Biochemist: A phenylalanine sits on one of this target's helices, a greasy ring in the middle of the site. The protein is an anti-sigma factor antagonist from Desulfomonile tiedjei, and the binder is a nanobody, numbered sequentially rather than by an antibody scheme.

Target: MDSKEESELMEVERMDGVTIVHADERLDASMAPKLKSLIKELAQEQGVKLVLNLQKTRLIDSSGCGELVAALKTVFKNHGDMKIANPTPQANALFQLTRLHRILDIHESLESAVKSFQ

Starting nanobody: QVQLVESGGGLVQAGGSLRLSCAASGFTYDRRQSYWYRQAPGKEREWVAAIFSPLGLTEYADSVKGRFTISRDNAKNTVYLQMNSLKPEDTAVYYCYVMGNGEYWGQGTQVTVSA

Structure prediction before any mutation:
Amino acid sequence: MDSKEESELMEVERMDGVTIVHADERLDASMAPKLKSLIKELAQEQGVKLVLNLQKTRLIDSSGCGELVAALKTVFKNHGDMKIANPTPQANALFQLTRLHRILDIHESLESAVKSFQ
Amino acid sequence: QVQLVESGGGLVQAGGSLRLSCAASGFTYDRRQSYWYRQAPGKEREWVAAIFSPLGLTEYADSVKGRFTISRDNAKNTVYLQMNSLKPEDTAVYYCYVMGNGEYWGQGTQVTVSA
């Protein structure tokens, strides 16, 4: 019970005025609603600076990509921004194929993403 | 180095129009959150409008909806605020603000709306 719930929880931390969401192993139709709910909660803070860390994310599909766009819209409505960190080569290829790299601010490291807000 | 320069302010009679510009140098507006704020004498600075160009998203404060339009011209690297049906209550210094890769403010441009 607890181990499955823990594996599905997204860890959130704060660093230098930036809120970091560590995505789980999957960003697909099963996980998109959880990300959506978390982003809605975090975006209640006006001007929130978010980084979505994809370091652990091994699987991402079209539903996950759709949620990234929806998350950015949610954050924008309350004057915030969201950046992406640590995508796998496969995720990067998907972002290029879908042209999400033109919308998302994508960083190869968590450090780079956090520093880019400063 | 990043610079934001507002222009287009002035004195106008109520019911009139003005177009504010915010020209950027040292960065481009793509993938950036761009905003207009204003501050009337003796009041706190308040948000007016926002644009996120990659998704074509705009948002407005309730007090200006239907009268103000925010837009962007990528070729000129400039964000605009078209202000129509101006009211004396719109009198303020207007500031542009950019977020996303650092935080930057312009120096402001005065808008004065006479009755």
């Amino acid at each position: 019970m607890d181990s499955k719930e823990e594996s599905e929880l997204m860890e959130v931390e704060r660093m230098d005025g930036v809120t970091i969401v560590h995505a789980d192993e999957r960003l697909d139709a099963s996980m998109a609603p959880k990300l959506k709910s978390l982003i809605k909660e975090l975006a209640q803070e006006q001007g929130v600076k978010l980084v979505l860390n994809l370091q652990k994310t091994r699987l991402i599909d079209s539903s996950g990509c759709g949620e990234l766009v929806a998350a950015l819209k949610t954050v924008f409505k309350n004057h915030g921004d969201m950046k992406i960190a640590n995508p796998t080569p496969q995720a990067n290829a998907l972002f290029q194929l879908t042209r999400l790299h033109r919308i998302l601010d994508i960083h190869e490291s968590l450090e780079s993403a956090v520093k880019s807000f400063q | 180095q990043v610079q934001l320069v507002e222009s287009g302010g002035g004195l106008v009679q109520a019911g009139g129009s003005l177009r504010l510009s915010c020209a950027a140098s040292g960065f481009t507006y793509d993938r950036r959150q761009s905003y207009w704020y204003r501050q009337a004498p003796g009041k706190e600075r308040e948000w007016v409008a926002a644009i996120f160009s990659p998704l074509g998203l705009t948002e407005y404060a309730d007090s200006v909806k239907g009268r103000f339009t925010i837009s962007r011209d990528n070729a000129k690297n400039t964000v605009y605020l078209q202000m129509n049906s101006l009211k004396p209550e719109d009198t303020a210094v207007y500031y542009c603000y950019v977020m996303g890769n650092g935080e930057y403010w312009g120096q402001g441009t005065q808008v004065t709306v006479s009755a």

How do they fit together?

Structural biologist: Every structure and every effect on binding here comes from computation, not measurement. That ring is the target's Phe76, and the nanobody's CDR2 covers it along with neighboring Leu72 and Lys73. CDR1 reaches the target loop around His79 and Gly80, while CDR3 meets the target's Lys49, Lys83 and Ser116.

Biochemist: What happens with Gln33Tyr in CDR1 and Glu103Trp in CDR3?

Structural biologist: The pair is computed to be strongly unfavorable, with no reliable docking. Gln33 normally hydrogen-bonds to the target's Asp81 and Gly80 backbone, and Glu103 forms a salt bridge with its Lys49. Bulky aromatics may suit neither polar spot, though the effects can't be separated.

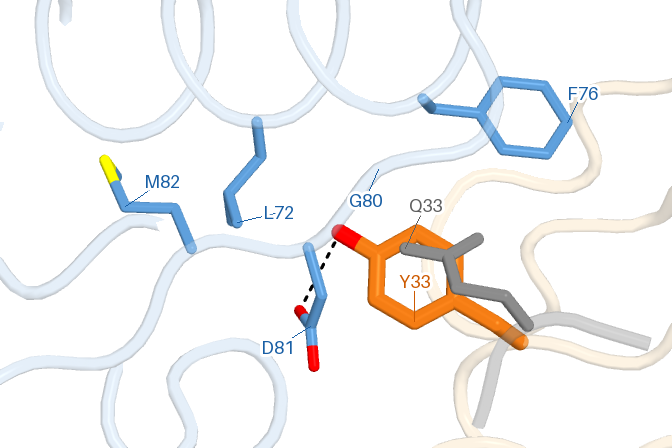
Gln33Tyr near target Phe76, Gly80 and Asp81, with the old side chain gray, the new one orange and target residues blue. Each close-up shows one of several predicted models, with close polar atoms joined by dashes; the text follows the consensus of the predictions, so the two can differ.

Biochemist: And Phe52Tyr, in CDR2 of the starting design?

Structural biologist: It is predicted to bind more weakly. The ring stays on the target's Phe76 and gains a hydrogen bond to that residue's backbone, but leaves its Leu72. A hydroxyl is probably a poor fit beside that leucine.

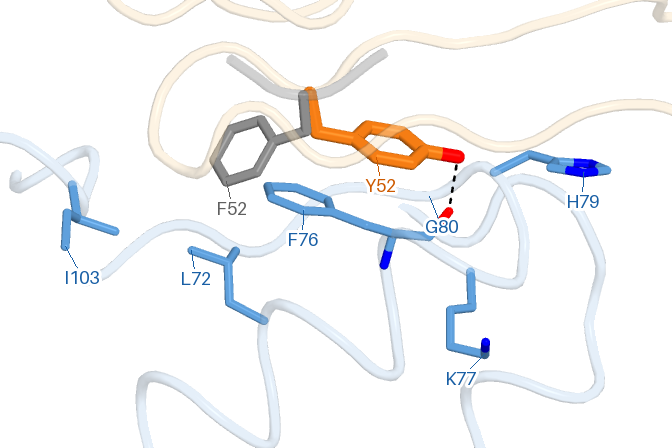
Phe52Tyr beside target Leu72 and Phe76.

Biochemist: What about Gln33Trp with Met99Glu in CDR3?

Structural biologist: Much weaker binding is predicted, and the pose is uncertain. Tryptophan lacks the amide that Gln33 offers the target's Gly80 and Asp81. Glutamate puts a charge where Met99 rests against the target's Lys49 and Gly80. Either could be responsible.

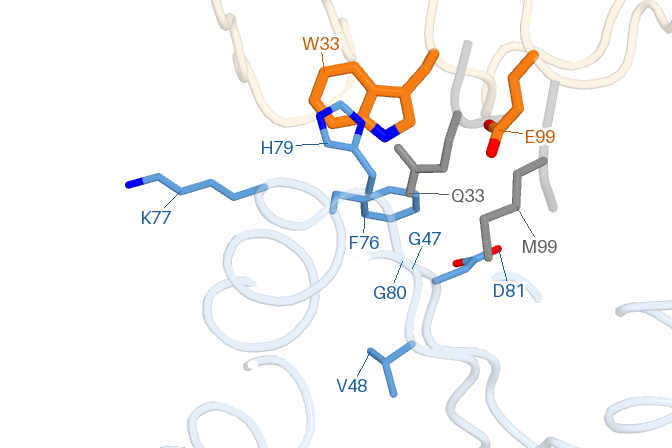
Gln33Trp and Met99Glu near target Phe76, Gly80 and Asp81.

Biochemist: How does Ser34Asn in CDR1 fare alongside Pro54Val in CDR2?

Structural biologist: This design is predicted to bind more tightly and becomes the current lead. Pro54 touches the target's Ile103, whereas valine lies against its Phe76; residue 34 has no lasting contact either way. The nanobody's Arg31 and Asn101 also gain hydrogen bonds to the target's His101 backbone and Lys83, respectively. Removing proline may let CDR2 resettle, but neither mutation is seen alone.

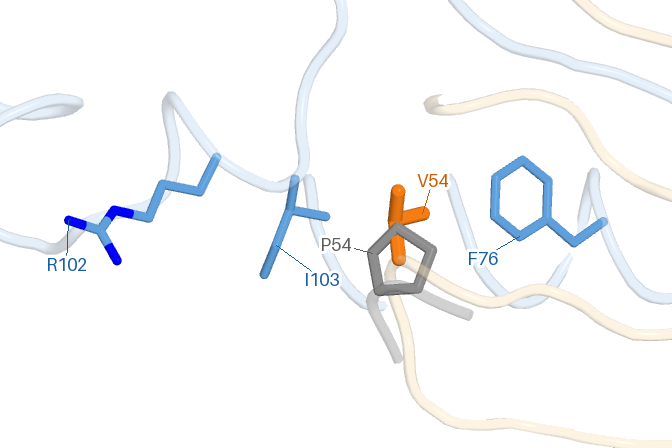
Pro54Val with target Phe76, Arg102 and Ile103.

Biochemist: Suppose that lead takes Tyr35Arg, at the end of CDR1, and Gly102Ile in CDR3.

Structural biologist: The combination is computed to be unfavorable. Arginine keeps tyrosine's contact with the target's His79 and adds a hydrogen bond to its backbone. Isoleucine, though, loses the backbone-to-backbone hydrogen bond between Gly102 and the target's Ser116, which may be the larger cost.

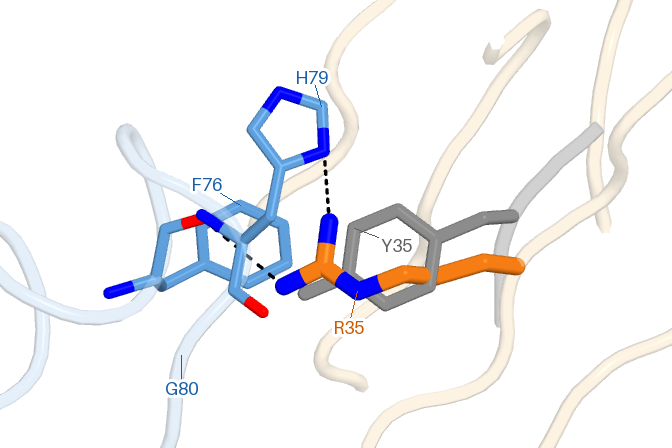
Tyr35Arg beside target Phe76, His79 and Gly80.

Biochemist: What does Asp30Gly do in CDR1?

Structural biologist: It is computed to be favorable, so it joins the current lead. Neither residue holds a contact with the target. Elsewhere, the nanobody's Tyr35 gains a hydrogen bond to the target's Phe76 backbone and Phe52 reaches the target's Lys77, while Gln33 lets go of the target's Asp81. Glycine's flexibility might help the loop settle, but the contacts give no clear explanation.

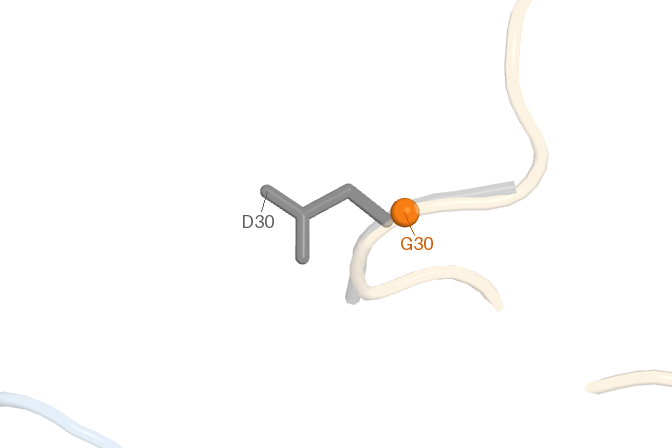
Asp30Gly, with no target residue near enough to show.

Biochemist: And Gln33Ile together with Leu55Tyr in CDR2?

Structural biologist: That design is predicted to bind far more weakly, without a trustworthy pose. Isoleucine cannot make Gln33's side-chain hydrogen bond to the target's Gly80 backbone. Tyrosine also brings bulk and a hydroxyl to where Leu55 lies on the target's Lys73 and Phe76. Both are plausible costs.

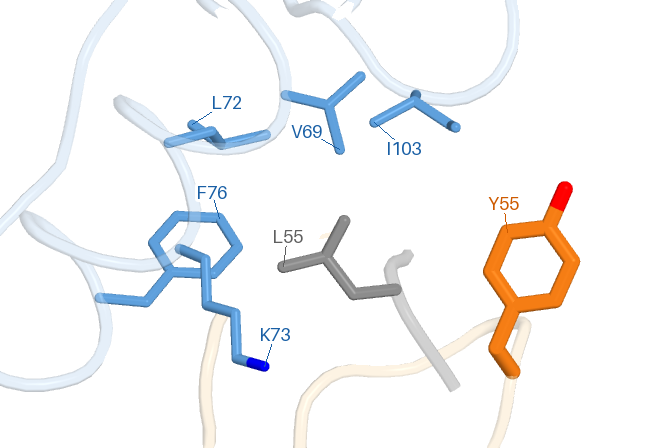
Leu55Tyr, overlaid on the earlier pose, near target Leu72, Lys73 and Phe76.

Biochemist: How does Phe52Tyr behave in the current lead?

Structural biologist: It is computed to be about neutral, and phenylalanine stays. Both rings touch the target's Phe76 and Lys77. In this background Phe52 has no contact with the target's Leu72 to lose, which may be why the hydroxyl is tolerated.

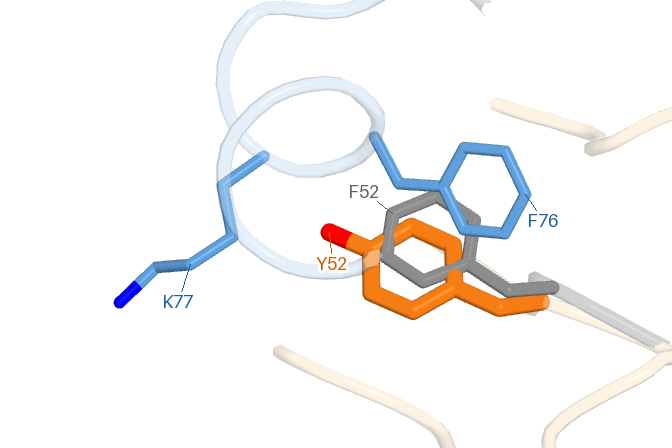
Phe52Tyr against target Phe76 and Lys77.

Biochemist: What of Glu59Ile in CDR2 plus Glu103Ser?

Structural biologist: Together they are computed to be highly unfavorable, and no dependable complex emerges. In the lead, Glu59 pairs with the target's Lys77 and Glu103 with its Lys49. Neither replacement is charged, so lost salt bridges are a likely cause, though I can't say which matters more.

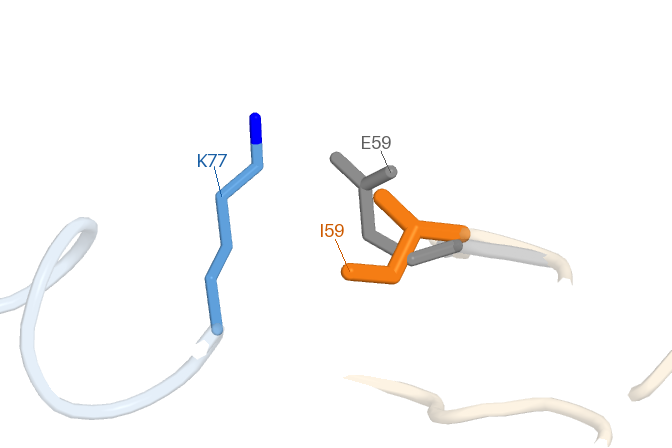
Glu59Ile, placed on the earlier pose, beside target Lys77.

Biochemist: Then Tyr29Ser in CDR1 with Asn101Arg in CDR3?

Structural biologist: Tighter binding is predicted, making this the current lead. Asn101 only grazes the target's Ser116. Arginine rests on it and extends to a target strand, forming a salt bridge with Asp105 and a hydrogen bond with His107. The nanobody's Arg31 trades some backbone bonds for a salt bridge with the target's Asp81, and Phe52 regains the target's Leu72. Residue 29 makes no steady contact before or after, so arginine looks the likelier contributor, though they change together.

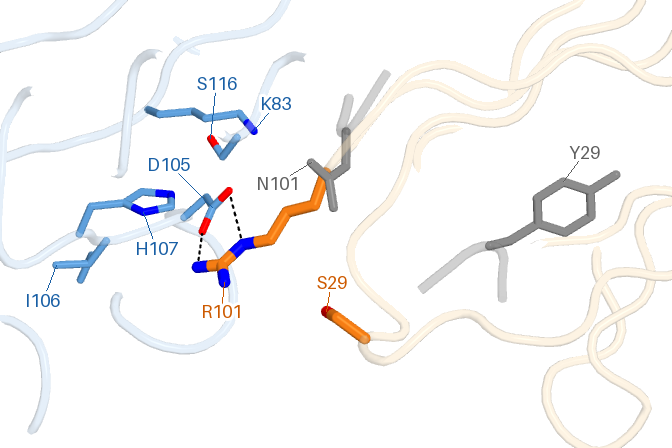
Asn101Arg and Tyr29Ser, with target Asp105, His107 and Ser116.

Biochemist: How about Arg31His in CDR1 and Gly102Tyr?

Structural biologist: The design is predicted to bind much more weakly, and its placement is unresolved. Arg31 pairs with the target's Asp81, bonds to its Ile103 backbone and leans on its Asp105. Histidine is shorter and mostly uncharged, while tyrosine may disturb Gly102's bond to the target's Ser116.

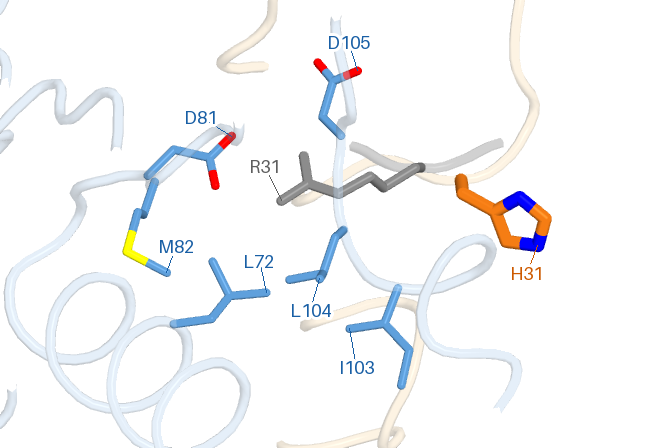
Arg31His, set on the earlier pose, near target Asp81, Ile103 and Asp105.

Biochemist: And Gly102Leu alone?

Structural biologist: It is computed to be strongly unfavorable, again with no credible pose. Glycine lets the nanobody's backbone bond directly to that of the target's Ser116. A side chain presumably blocks that close approach or disfavors the loop shape it needs.

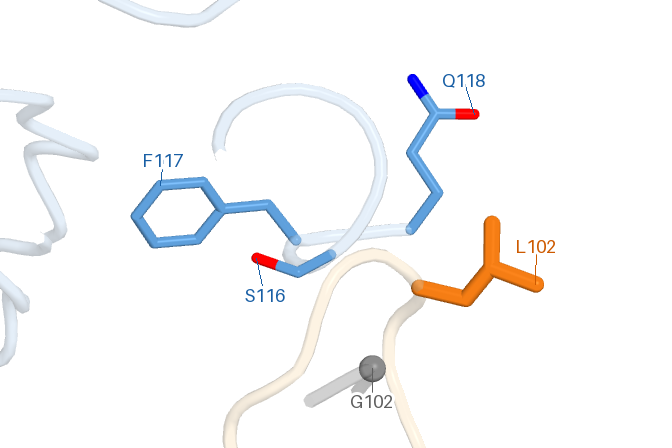
Gly102Leu, superposed on the earlier pose, by target Ser116, Phe117 and Gln118.

Biochemist: What follows from Leu57Tyr in CDR2 with Met99Thr?

Structural biologist: Predicted binding is far weaker. Leu57 lies on the target's Lys73 and Phe76, but tyrosine touches its Lys77 instead. Met99 spans the target's Lys49, Gly80, Asp81 and Phe117, whereas threonine, probably too short, holds none of them. The nanobody's Gln33 also loses its bond to the target's Gly80. Both mutations give up packing, so either may contribute.

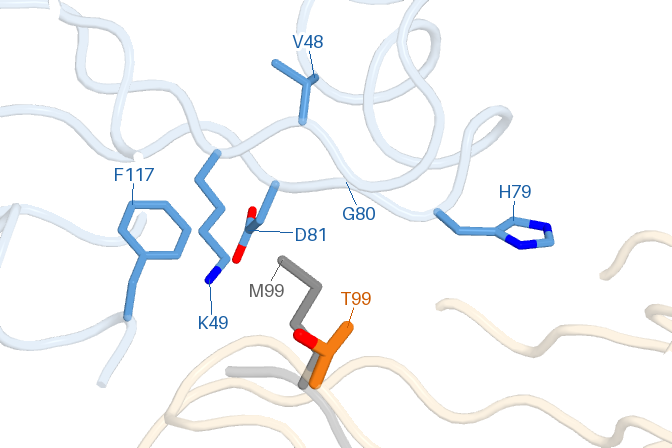
Met99Thr near target Lys49, Gly80, Asp81 and Phe117.

Biochemist: And Leu55Phe combined with Glu59Thr?

Structural biologist: This one is predicted to bind more weakly. Phenylalanine keeps leucine's contacts with the target's Leu72, Lys73 and Ile103 and adds its Val69 and Phe76. But threonine loses Glu59's contact with the target's Phe76, and the nanobody's Ala50 and Phe52 come away from the target's Phe76 and Leu72, respectively. The larger ring may displace its neighbors, or the missing glutamate may be the cause.

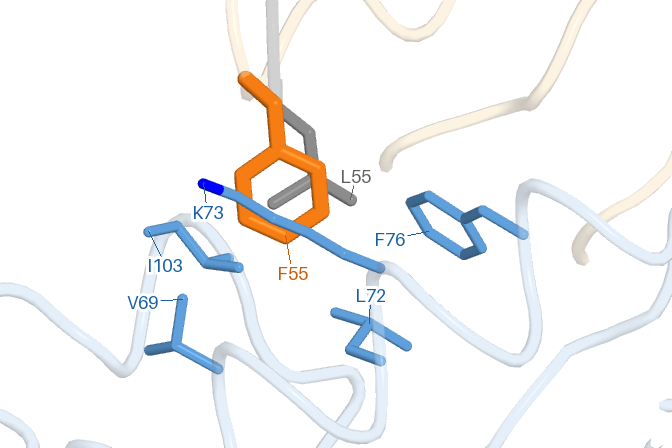
Leu55Phe among target Val69, Leu72, Lys73, Phe76 and Ile103.

Biochemist: What does Arg31Ala do by itself?

Structural biologist: It is computed to be unfavorable. Alanine keeps none of arginine's contacts with the target's Asp81, Ile103 and Asp105. The nanobody's Arg32 takes over the hydrogen bond to the target's Ile103 backbone, perhaps softening the loss, but the salt bridge goes unreplaced.

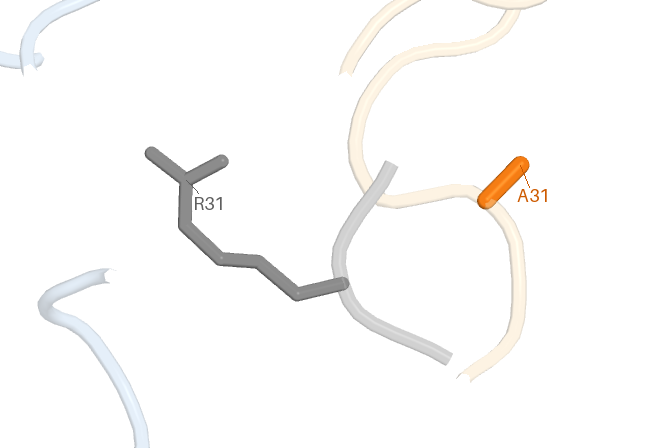
Arg31Ala, with the previous binder laid onto the new pose and no target residue close enough to draw.

Biochemist: How does Gly102His compare with the lead?

Structural biologist: Much weaker binding is predicted, with no convincing docking. Histidine is polar, yet it fails like leucine where glycine bonds to the target's Ser116. That points to size or backbone geometry rather than polarity.

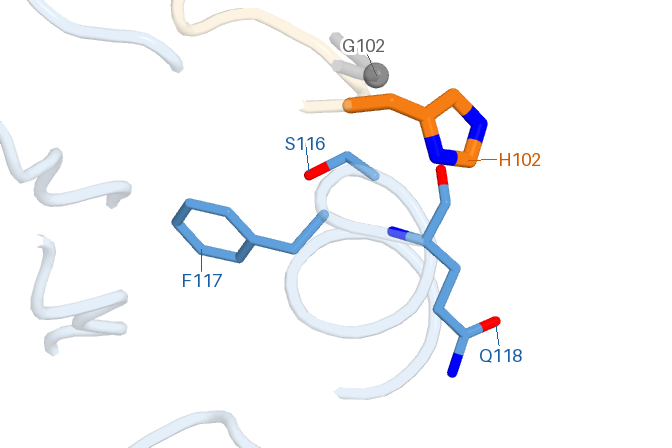
Gly102His near target Ser116, Phe117 and Gln118.

Biochemist: And Phe52Ala?

Structural biologist: The mutation is computed to be very unfavorable. Alanine still touches the target's Phe76 but no longer reaches its Leu72, and a new bond from the nanobody's Tyr35 to the target's His79 backbone doesn't compensate. A methyl group probably buries too little of this hydrophobic patch.

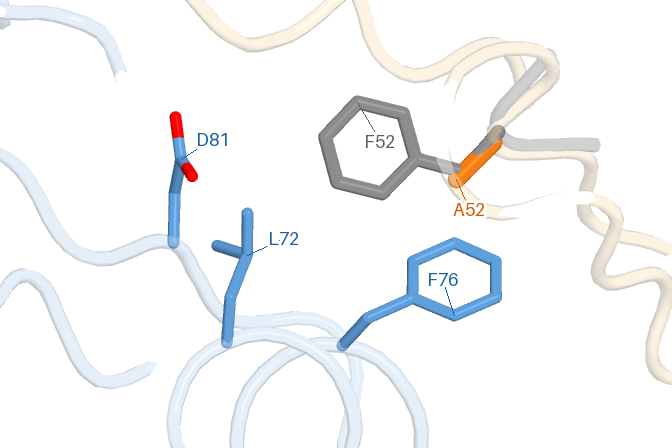
Phe52Ala with target Leu72, Phe76 and Asp81.

Biochemist: What about Ile51Tyr and Leu55Val, both in CDR2?

Structural biologist: The pair is predicted to bind far more weakly and finds no reliable pose. Ile51 only brushes the target's Phe76, so tyrosine might act by distorting the nanobody's loop. Valine may fall short of the target's Leu72, Lys73 and Ile103, which Leu55 covers.

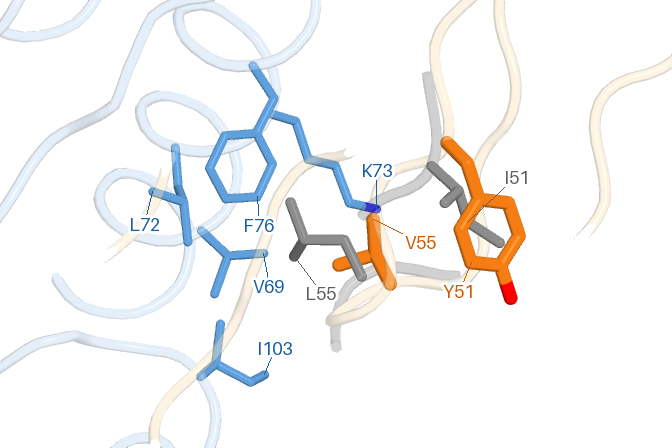
Leu55Val and Ile51Tyr near target Leu72, Lys73, Phe76 and Ile103.

Biochemist: Which design comes out best overall?

Structural biologist: The one carrying Tyr29Ser, Asp30Gly, Ser34Asn, Pro54Val and Asn101Arg. It is predicted to bind much more tightly than the start, with a confidently modelled interface.

Final nanobody: QVQLVESGGGLVQAGGSLRLSCAASGFTSGRRQNYWYRQAPGKEREWVAAIFSVLGLTEYADSVKGRFTISRDNAKNTVYLQMNSLKPEDTAVYYCYVMGRGEYWGQGTQVTVSA

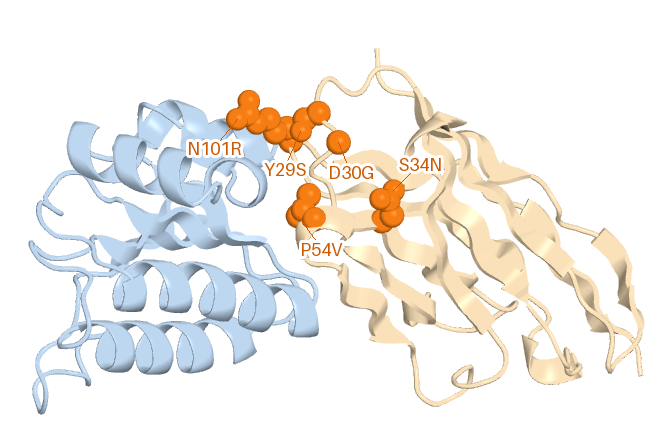
The final complex, with the target pale blue, the nanobody pale orange and the mutated side chains as orange spheres.

Biochemist: So what does this target want from a binder?

Structural biologist: The predictions favor hydrophobic cover over the target's Leu72, Phe76 and Ile103, supplied by phenylalanine at nanobody position 52 and leucines at 55 and 57. Around that, they favor matched charges: the nanobody's Arg31 to the target's Asp81, Arg101 to the target's Asp105, and Glu103 to the target's Lys49. They also favor glutamine at nanobody position 33 for the target's Gly80 backbone, a long methionine at 99, and glycines at 30 and 102.

Single mutations give the clearest warnings: avoid shrinking the nanobody's Phe52, removing its Arg31 side chain, or putting a bulky residue in place of Gly102. The case against replacing its Gln33, Leu55, Leu57, Glu59, Met99 or Glu103 is less certain, because each changes only alongside another residue.